# Mutating a nanobody against a bacterial GAF domain-containing protein

Target sequence: MIDGADRAVVLGVCGMSATDERSVRRVDRFEQVADGSFVWTRTSSGEFFLGRISGPLFEDHGLEALASELTYARTCRWTAEPVPEAEVPPATLRTFARGGRNFQQTHDDSVGAQSADVWRRRGR

Starting nanobody: EVQLVESGGGLVQPGGSLRLSCAASGFTFHRLSYIGWVRRAPGKGEELVAYIVPGYGETWYADSVKGRFTISADISKNTAYLQMNSLRVEDTAVYYCARLYQNALYGGDPDYWGQGTLVTVSS

Modelled complex:
Amino acid sequence: MIDGADRAVVLGVCGMSATDERSVRRVDRFEQVADGSFVWTRTSSGEFFLGRISGPLFEDHGLEALASELTYARTCRWTAEPVPEAEVPPATLRTFARGGRNFQQTHDDSVGAQSADVWRRRGR
Amino acid sequence: EVQLVESGGGLVQPGGSLRLSCAASGFTFHRLSYIGWVRRAPGKGEELVAYIVPGYGETWYADSVKGRFTISADISKNTAYLQMNSLRVEDTAVYYCARLYQNALYGGDPDYWGQGTLVTVSS
């Protein structure tokens, strides 16, 4: 099985699949996310990466994209190395602890500011 | 301080083999990171030769070297390797180990380079 977060970090993308009306609406909202928006992911090994979304939505219908649920994607610049857990915003950690989605966009001004601080130190 | 130190270059006859090594310091190769080799022949631009994503198992080779070169990495030794077989005069270049950005959808741009190791293939 190909882990979606692992693949996303390797390919420099962030994304999802769309198989029903709810998920199609989620893709539409994802398409509207502003360039430069922050997103967090947790890999299969439990490591955290911070990314910045850019560019238009595109589709990938290859077998690996289907298997990892990354058929609808946007380019994402991920930190070169995992972000130490101590530097991950606490709200983001709590969201992942609850079993949230693979990719957590920052909607809260506080989490956004904390993410920007991390990006200044570790981003590219 | 992040450093990549290449070794293993030298003079070899056509058809010969060399194994290049790249030792990293100041950071640890990550299983999801791109580690690659770039070469620059005299008077030529840069050519991405190969890359590997160690924990993901992804490798890529330029058409010019496919079937002759093999990239590998040993995360436990923080070292990457390029095995070069069936060398040709056209492979003469300075070879650089590079850490590549992950955000290149079908390849990467280097963010750190070694000092390079010279490979000369000559009769």
């Amino acid at each position: 099985m190909i882990d979606g977060a692992d693949r996303a970090v390797v390919l420099g993308v962030c994304g999802m699949s769309a198989t029903d009306e709810r998920s199609v609406r989620r893709v539409d909202r994802f398409e509207q996310v502003a360039d430069g928006s922050f997103v967090w992911t947790r890999t299969s090994s439990g490591e955290f990466f911070l990314g910045r979304i850019s560019g238009p939505l595109f589709e990938d219908h290859g077998l690996e994209a289907l298997a990892s649920e990354l058929t609808y994607a946007r380019t994402c610049r991920w930190t070169a190395e995992p972000v130490p857990e101590a530097e991950v915003p606490p709200a983001t950690l709590r969201t992942f602890a609850r079993g949230g989605r693979n990719f957590q966009q920052t909607h809260d001004d506080s989490v956004g500011a904390q993410s920007a601080d991390v990006w200044r130190r570790r981003g590219r | 301080e992040v450093q990549l130190v290449e070794s293993g270059g030298g003079l070899v006859q056509p058809g010969g083999s060399l194994r290049l090594s790249c030792a990293a310091s100041g950071f640890t190769f990550h299983r999801l990171s791109y580690i690659g080799w770039v070469r620059r022949a005299p008077g030529k631009g840069e050519e991405l030769v190969a890359y590997i994503v160690p924990g993901y198992g992804e490798t890529w080779y330029a058409d010019s070297v496919k079937g002759r070169f093999t990239i590998s990495a040993d995360i436990s030794k923080n070292t990457a390797y390029l095995q070069m077989n069936s060398l040709r005069v056209e492979d003469t270049a300075v070879y650089y180990c590079a850490r590549l950005y992950q955000n290149a959808l079908y390849g990467g741009d280097p963010d750190y380079w070694g000092q390079g190791t010279l490979v000369t293939v000559s009769s």

The site on this GAF domain-containing protein includes a helix bearing Asp6, Arg7, Val10 and Leu11, strands bearing Val13, Glu47, Phe49, Phe58 and Thr75, and nearby loops. Numbering is sequential along each chain, with no antibody scheme.

Every structure and effect on binding here is computed by a model, not measured. Each trial mutates the incumbent, the best design so far. The first incumbent is the starting nanobody, which the model cannot place reliably on the target.

## Trial 1: N103D+A104W

What does N103D+A104W do to affinity for the target?

Prediction: Affinity decreases. CDR3 gains an acid and a bulky ring, but neither design docks convincingly, so contacts cannot explain the loss.

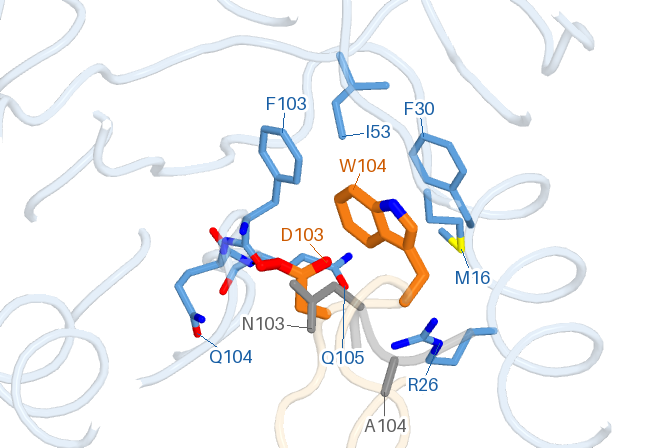
N103D+A104W near target Phe30 and Phe103, with the old binder laid onto the new pose, old side chains gray, new ones orange and target residues blue. The close-ups each come from a single predicted structure, whose polar contacts are dashed; the text goes by what most predictions agree on, which may be fewer bonds.

## Trial 2: Y34W+Y56D+Y101E

Is Y34W+Y56D+Y101E an improvement on the incumbent?

Prediction: No, a step backward. One binder tyrosine becomes a larger aromatic and two become acids, and the placement remains uncertain.

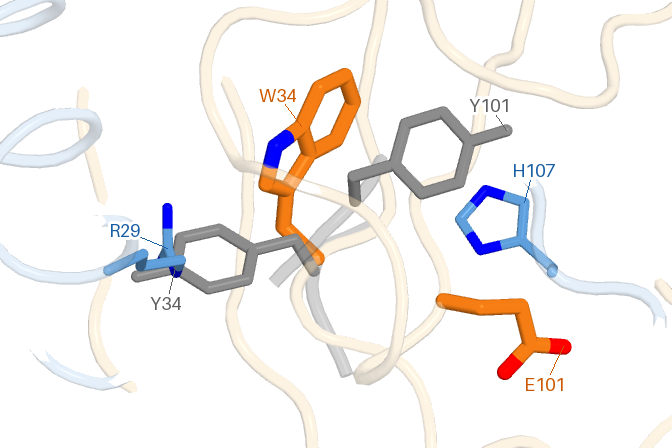
Y34W and Y101E near target Arg29 and His107, with the old binder laid onto the new pose.

## Trial 3: L32F+Y56F+L105F

Can L32F+Y56F+L105F be regarded as beneficial?

Prediction: No, it is detrimental. A phenylalanine in each CDR still yields no dependable interface to interpret.

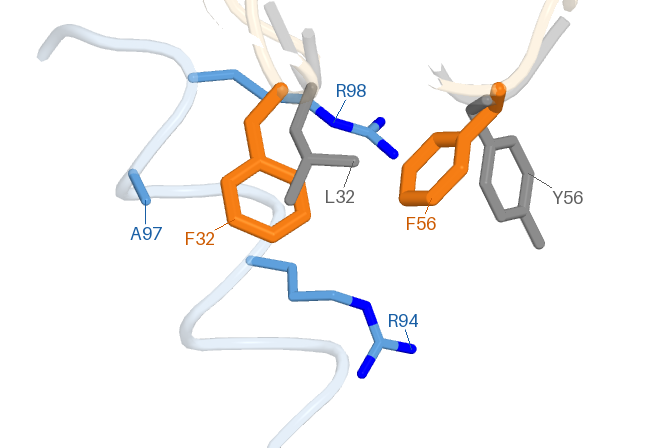
L32F and Y56F near target Arg94, Ala97 and Arg98, with the old binder laid onto the new pose.

## Trial 4: Y34L

Does Y34L harm binding?

Prediction: No, it likely benefits binding. The binder now adopts a defined pose, with Leu34 of CDR1 against target Val10. A compact aliphatic side chain probably fits this hydrophobic part of the helix better than tyrosine's long, polar-tipped ring. This variant becomes the incumbent.

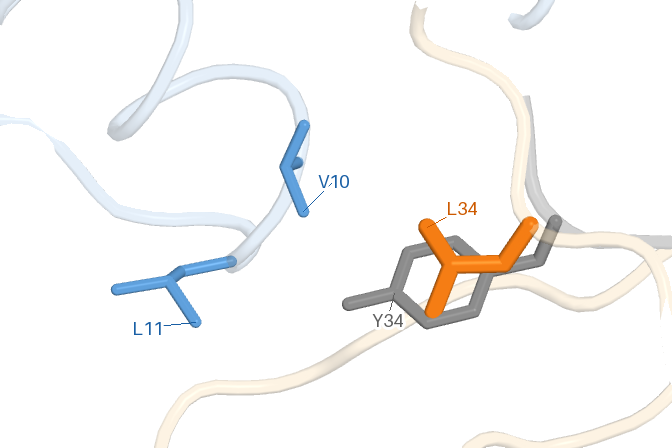
Y34L beside target Val10 and Leu11.

## Trial 5: L32W+A104Y

Were the binder to carry L32W+A104Y, how would it fare?

Prediction: Likely far worse than the incumbent. Binder Leu32 rests against target Asp6, Val9, Val10 and Thr43, while binder Ala104 grazes the patch around target Val13 and Phe58. With both enlarged, the defined pose is lost, perhaps through crowding at either position.

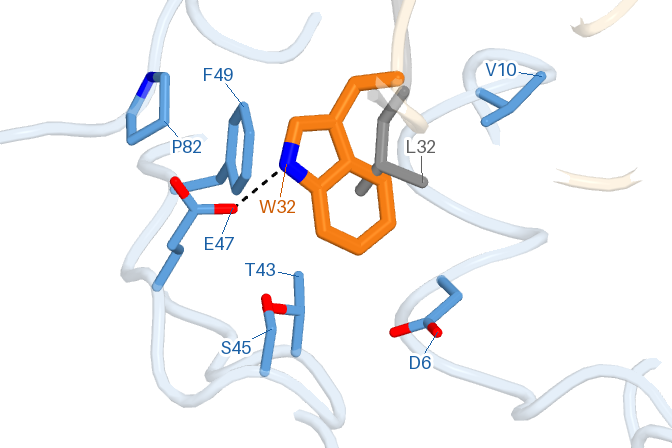
L32W among target Asp6, Val10, Thr43 and Phe49.

## Trial 6: L32V+S33T

How does L32V+S33T affect affinity?

Prediction: Affinity decreases. Binder Ser33 only brushes target Ala80, whereas its neighbour Leu32 lies against the helix. The variant has no reliable placement. Valine may be too short, or two adjacent beta-branched residues may strain CDR1.

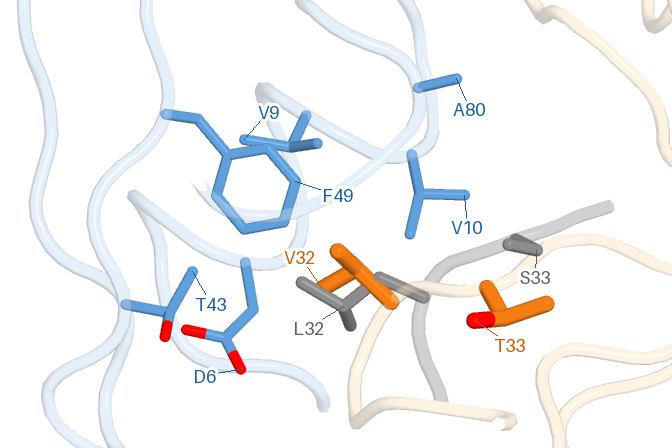
L32V+S33T near target Val9, Val10 and Ala80.

## Trial 7: E58G+Q102N+D111Q

Does E58G+Q102N+D111Q improve on the incumbent?

Prediction: No, a large step backward. Binder Glu58 in CDR2 and Asp111 in CDR3 form salt bridges with target Arg7 and Arg124, respectively, and binder Gln102 lies against target Val10 and Leu11. Removing both charges plausibly explains why the variant no longer docks clearly, though the shorter Asn102 could contribute.

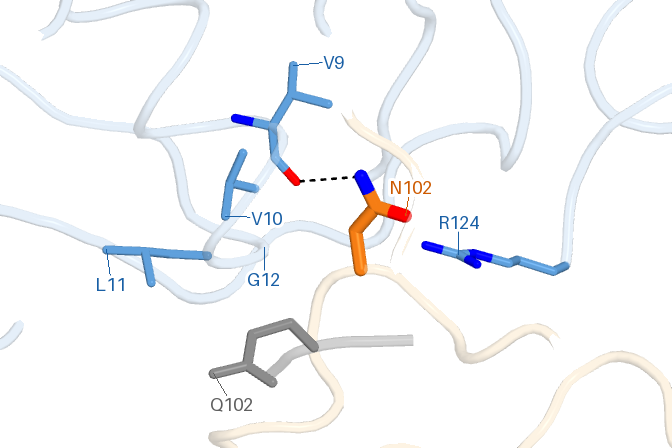
Q102N near target Val10, Leu11 and Arg124.

## Trial 8: L32R

Is L32R beneficial for engaging the target?

Prediction: No, it is roughly inconsequential. Binder Arg32 keeps leucine's contact with target Val10, meets Phe49 and forms salt bridges with Glu47 and Glu81. The pose shifts, adding packing on the helix, but binder His30 loses its hold on target Glu47, Phe49 and Pro82. Gains and losses appear to cancel, and Leu32 stays.

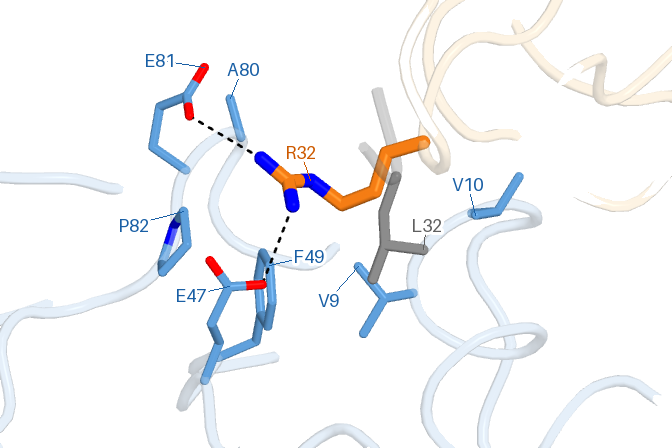
L32R among target Val10, Glu47, Phe49 and Glu81.

## Trial 9: Q102M+A104P

Does Q102M+A104P damage the interface?

Prediction: No, binding likely benefits. In CDR3, Pro104 nestles against target Val13, Phe58 and Thr75, which alanine only skims. Binder Met102 retains glutamine's contact with target Leu11, though not Val10, and binder Tyr101 gains a hydrogen bond to target Arg77. Proline may fill the patch while stiffening the loop, but neither mutation is tested alone. Both carry forward.

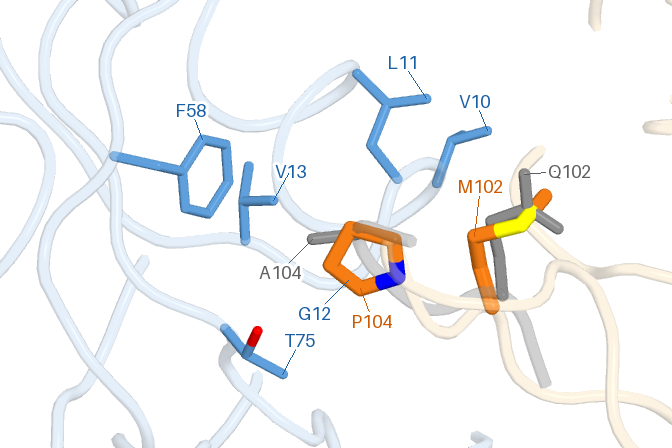
Q102M+A104P beside target Leu11, Val13, Phe58 and Thr75.

## Trial 10: R31S

How would a binder carrying R31S compare with the incumbent?

Prediction: Likely far worse. Arg31 in CDR1 forms a salt bridge with target Asp6 and hydrogen bonds to Ser44 and Ser45. Short, neutral serine presumably cannot replace this network, and in this design the pose becomes uncertain.

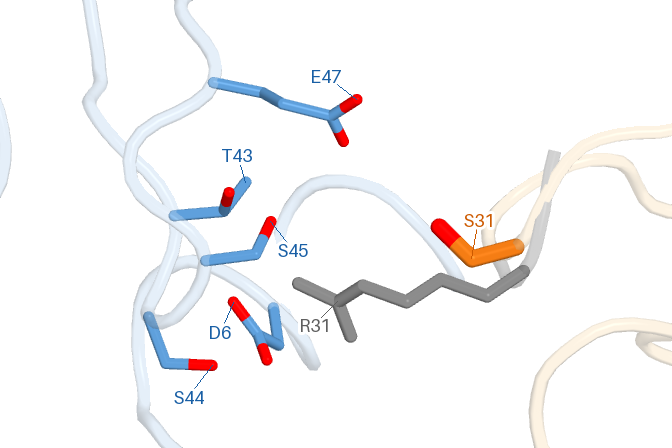
R31S near target Asp6, Ser44 and Ser45.

## Trial 11: V53I+L105F+D109L

What is the effect of V53I+L105F+D109L on affinity?

Prediction: Affinity increases. Ile53 in CDR2 keeps valine's contact with target Val10, and Phe105 in CDR3 reaches target Phe58, where leucine has no lasting partner. Binder position 109 makes no stable contact either way, while binder Thr28 gains a backbone hydrogen bond to target Glu81. The aromatic pairing is a plausible but unisolated cause. All three mutations carry forward.

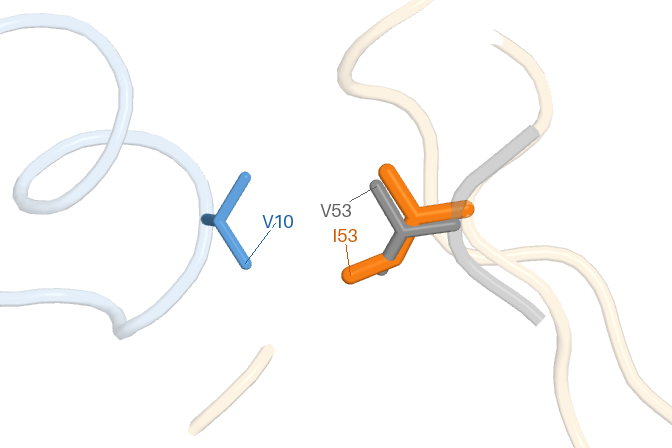
V53I beside target Val10.

## Trial 12: R31S+M102Q+G108V

Is R31S+M102Q+G108V an advance on the incumbent?

Prediction: No, roughly equal. Binder Ser31 gives up arginine's polar network, including salt bridges to target Asp6 and Glu47. Binder Gln102 keeps the contact with target Leu11 and adds a hydrogen bond to the backbone of Val10, while binder position 108 remains unengaged.

That new bond, or the mutations from trial 11, may cushion the loss of arginine. The incumbent stays.

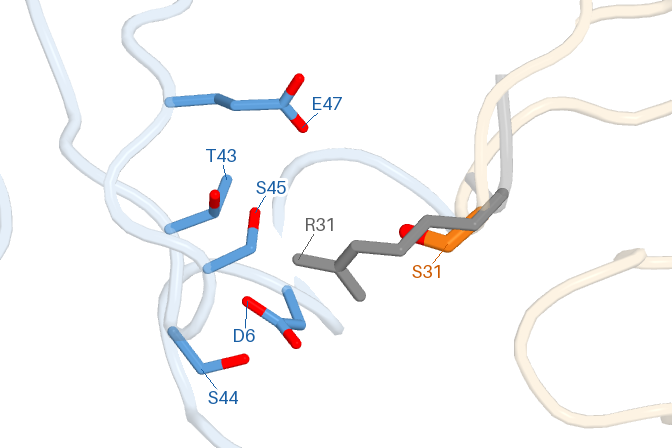
R31S near target Asp6, Thr43 and Glu47.

## Trial 13: R31P

Can R31P be considered helpful?

Prediction: No, it is strongly detrimental. Binder Arg31's links to target Asp6, Glu47 and Thr43 through Ser45 disappear, along with any trustworthy pose. Proline also restricts the backbone, so it may distort CDR1 in a way serine does not.

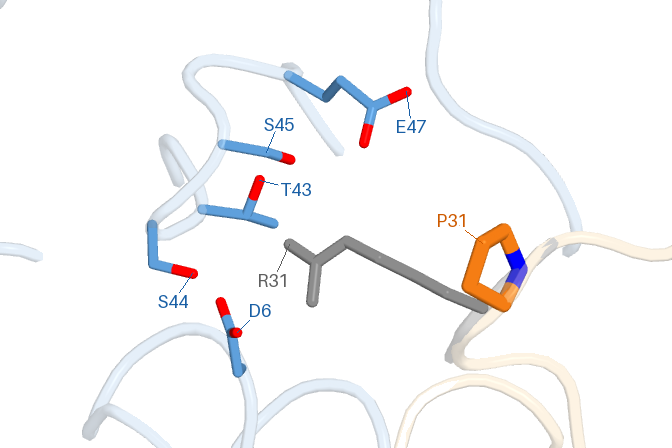
R31P near target Asp6 and Glu47, with the variant laid onto the earlier design's pose.

## Trial 14: S33A+L34Y+N103Y

Does S33A+L34Y+N103Y hurt the interface?

Prediction: Yes, binding likely suffers greatly. Binder Ser33 and Asn103 touch the target only lightly, whereas Leu34 sits on target Val10. The variant cannot be placed reliably. Trial 4 makes the restored Tyr34 the main suspect, without clearing the other mutations.

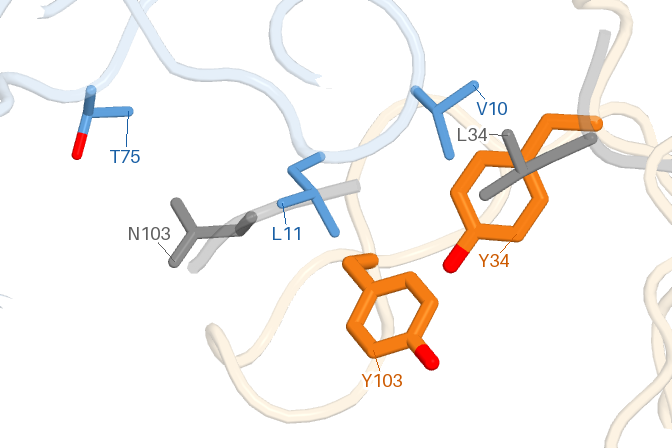
L34Y and N103Y near target Val10, Leu11 and Thr75, with the variant laid onto the earlier design's pose.

## Trial 15: P54V+Y106E+G108V

With P54V+Y106E+G108V, how would the binder fare?

Prediction: Likely better than the incumbent. None of these CDR2 and CDR3 positions contacts the target consistently, before or after. Elsewhere, binder Leu32 gains packing against target Phe49, and binder Leu100 loses a backbone hydrogen bond to target Arg124. The contacts do not clearly explain the gain. All three mutations are kept.

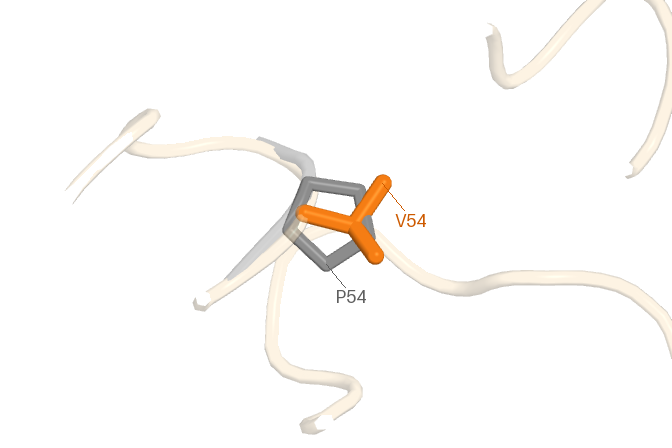
P54V, with no target residue close enough to be drawn.

## What this target wants

The overall best design carries Y34L+V53I+P54V+Q102M+A104P+L105F+Y106E+G108V+D109L. It is predicted to bind far better than the start, through a confidently modelled interface.

Final sequence: EVQLVESGGGLVQPGGSLRLSCAASGFTFHRLSLIGWVRRAPGKGEELVAYIIVGYGETWYADSVKGRFTISADISKNTAYLQMNSLRVEDTAVYYCARLYMNPFEGVLPDYWGQGTLVTVSS

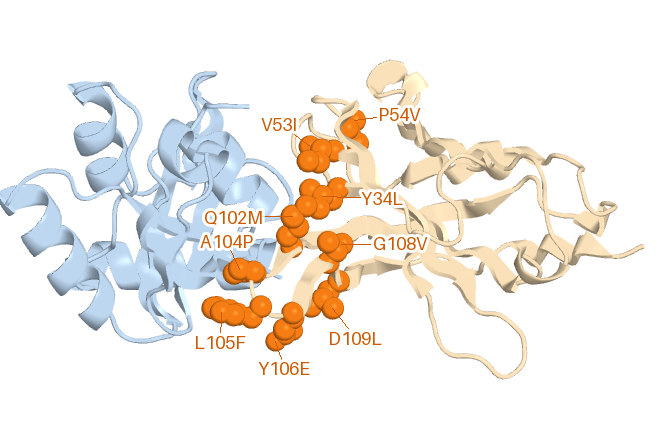
The final complex, with the target pale blue, the binder pale orange and side chains that differ from the start as orange spheres.

The predictions favor a hydrophobic centre, with binder Leu32, Leu34, Ile53 and Met102 gathered around target Val10, and Met102 also on Leu11. Of these, only Leu34 is isolated as an improvement. Alongside, compact Pro104 and aromatic Phe105 of the binder cover target Phe58.

Around this centre they favor complementary charges: binder Arg31 facing target Asp6 and Glu47, binder Glu58 facing target Arg7, and binder Asp111 facing target Arg124. Binder Thr28, His30 and Tyr56 add hydrogen bonds.

They argue against tyrosine at binder position 34 and proline at 31, where serine is tolerated in only one of two settings. Less directly, since the mutations come in groups, they disfavor large aromatics at 32 and 104 and removal of the acids at 58 and 111. Position 32 does accept arginine, suggesting that shape and flexibility matter more there than size alone.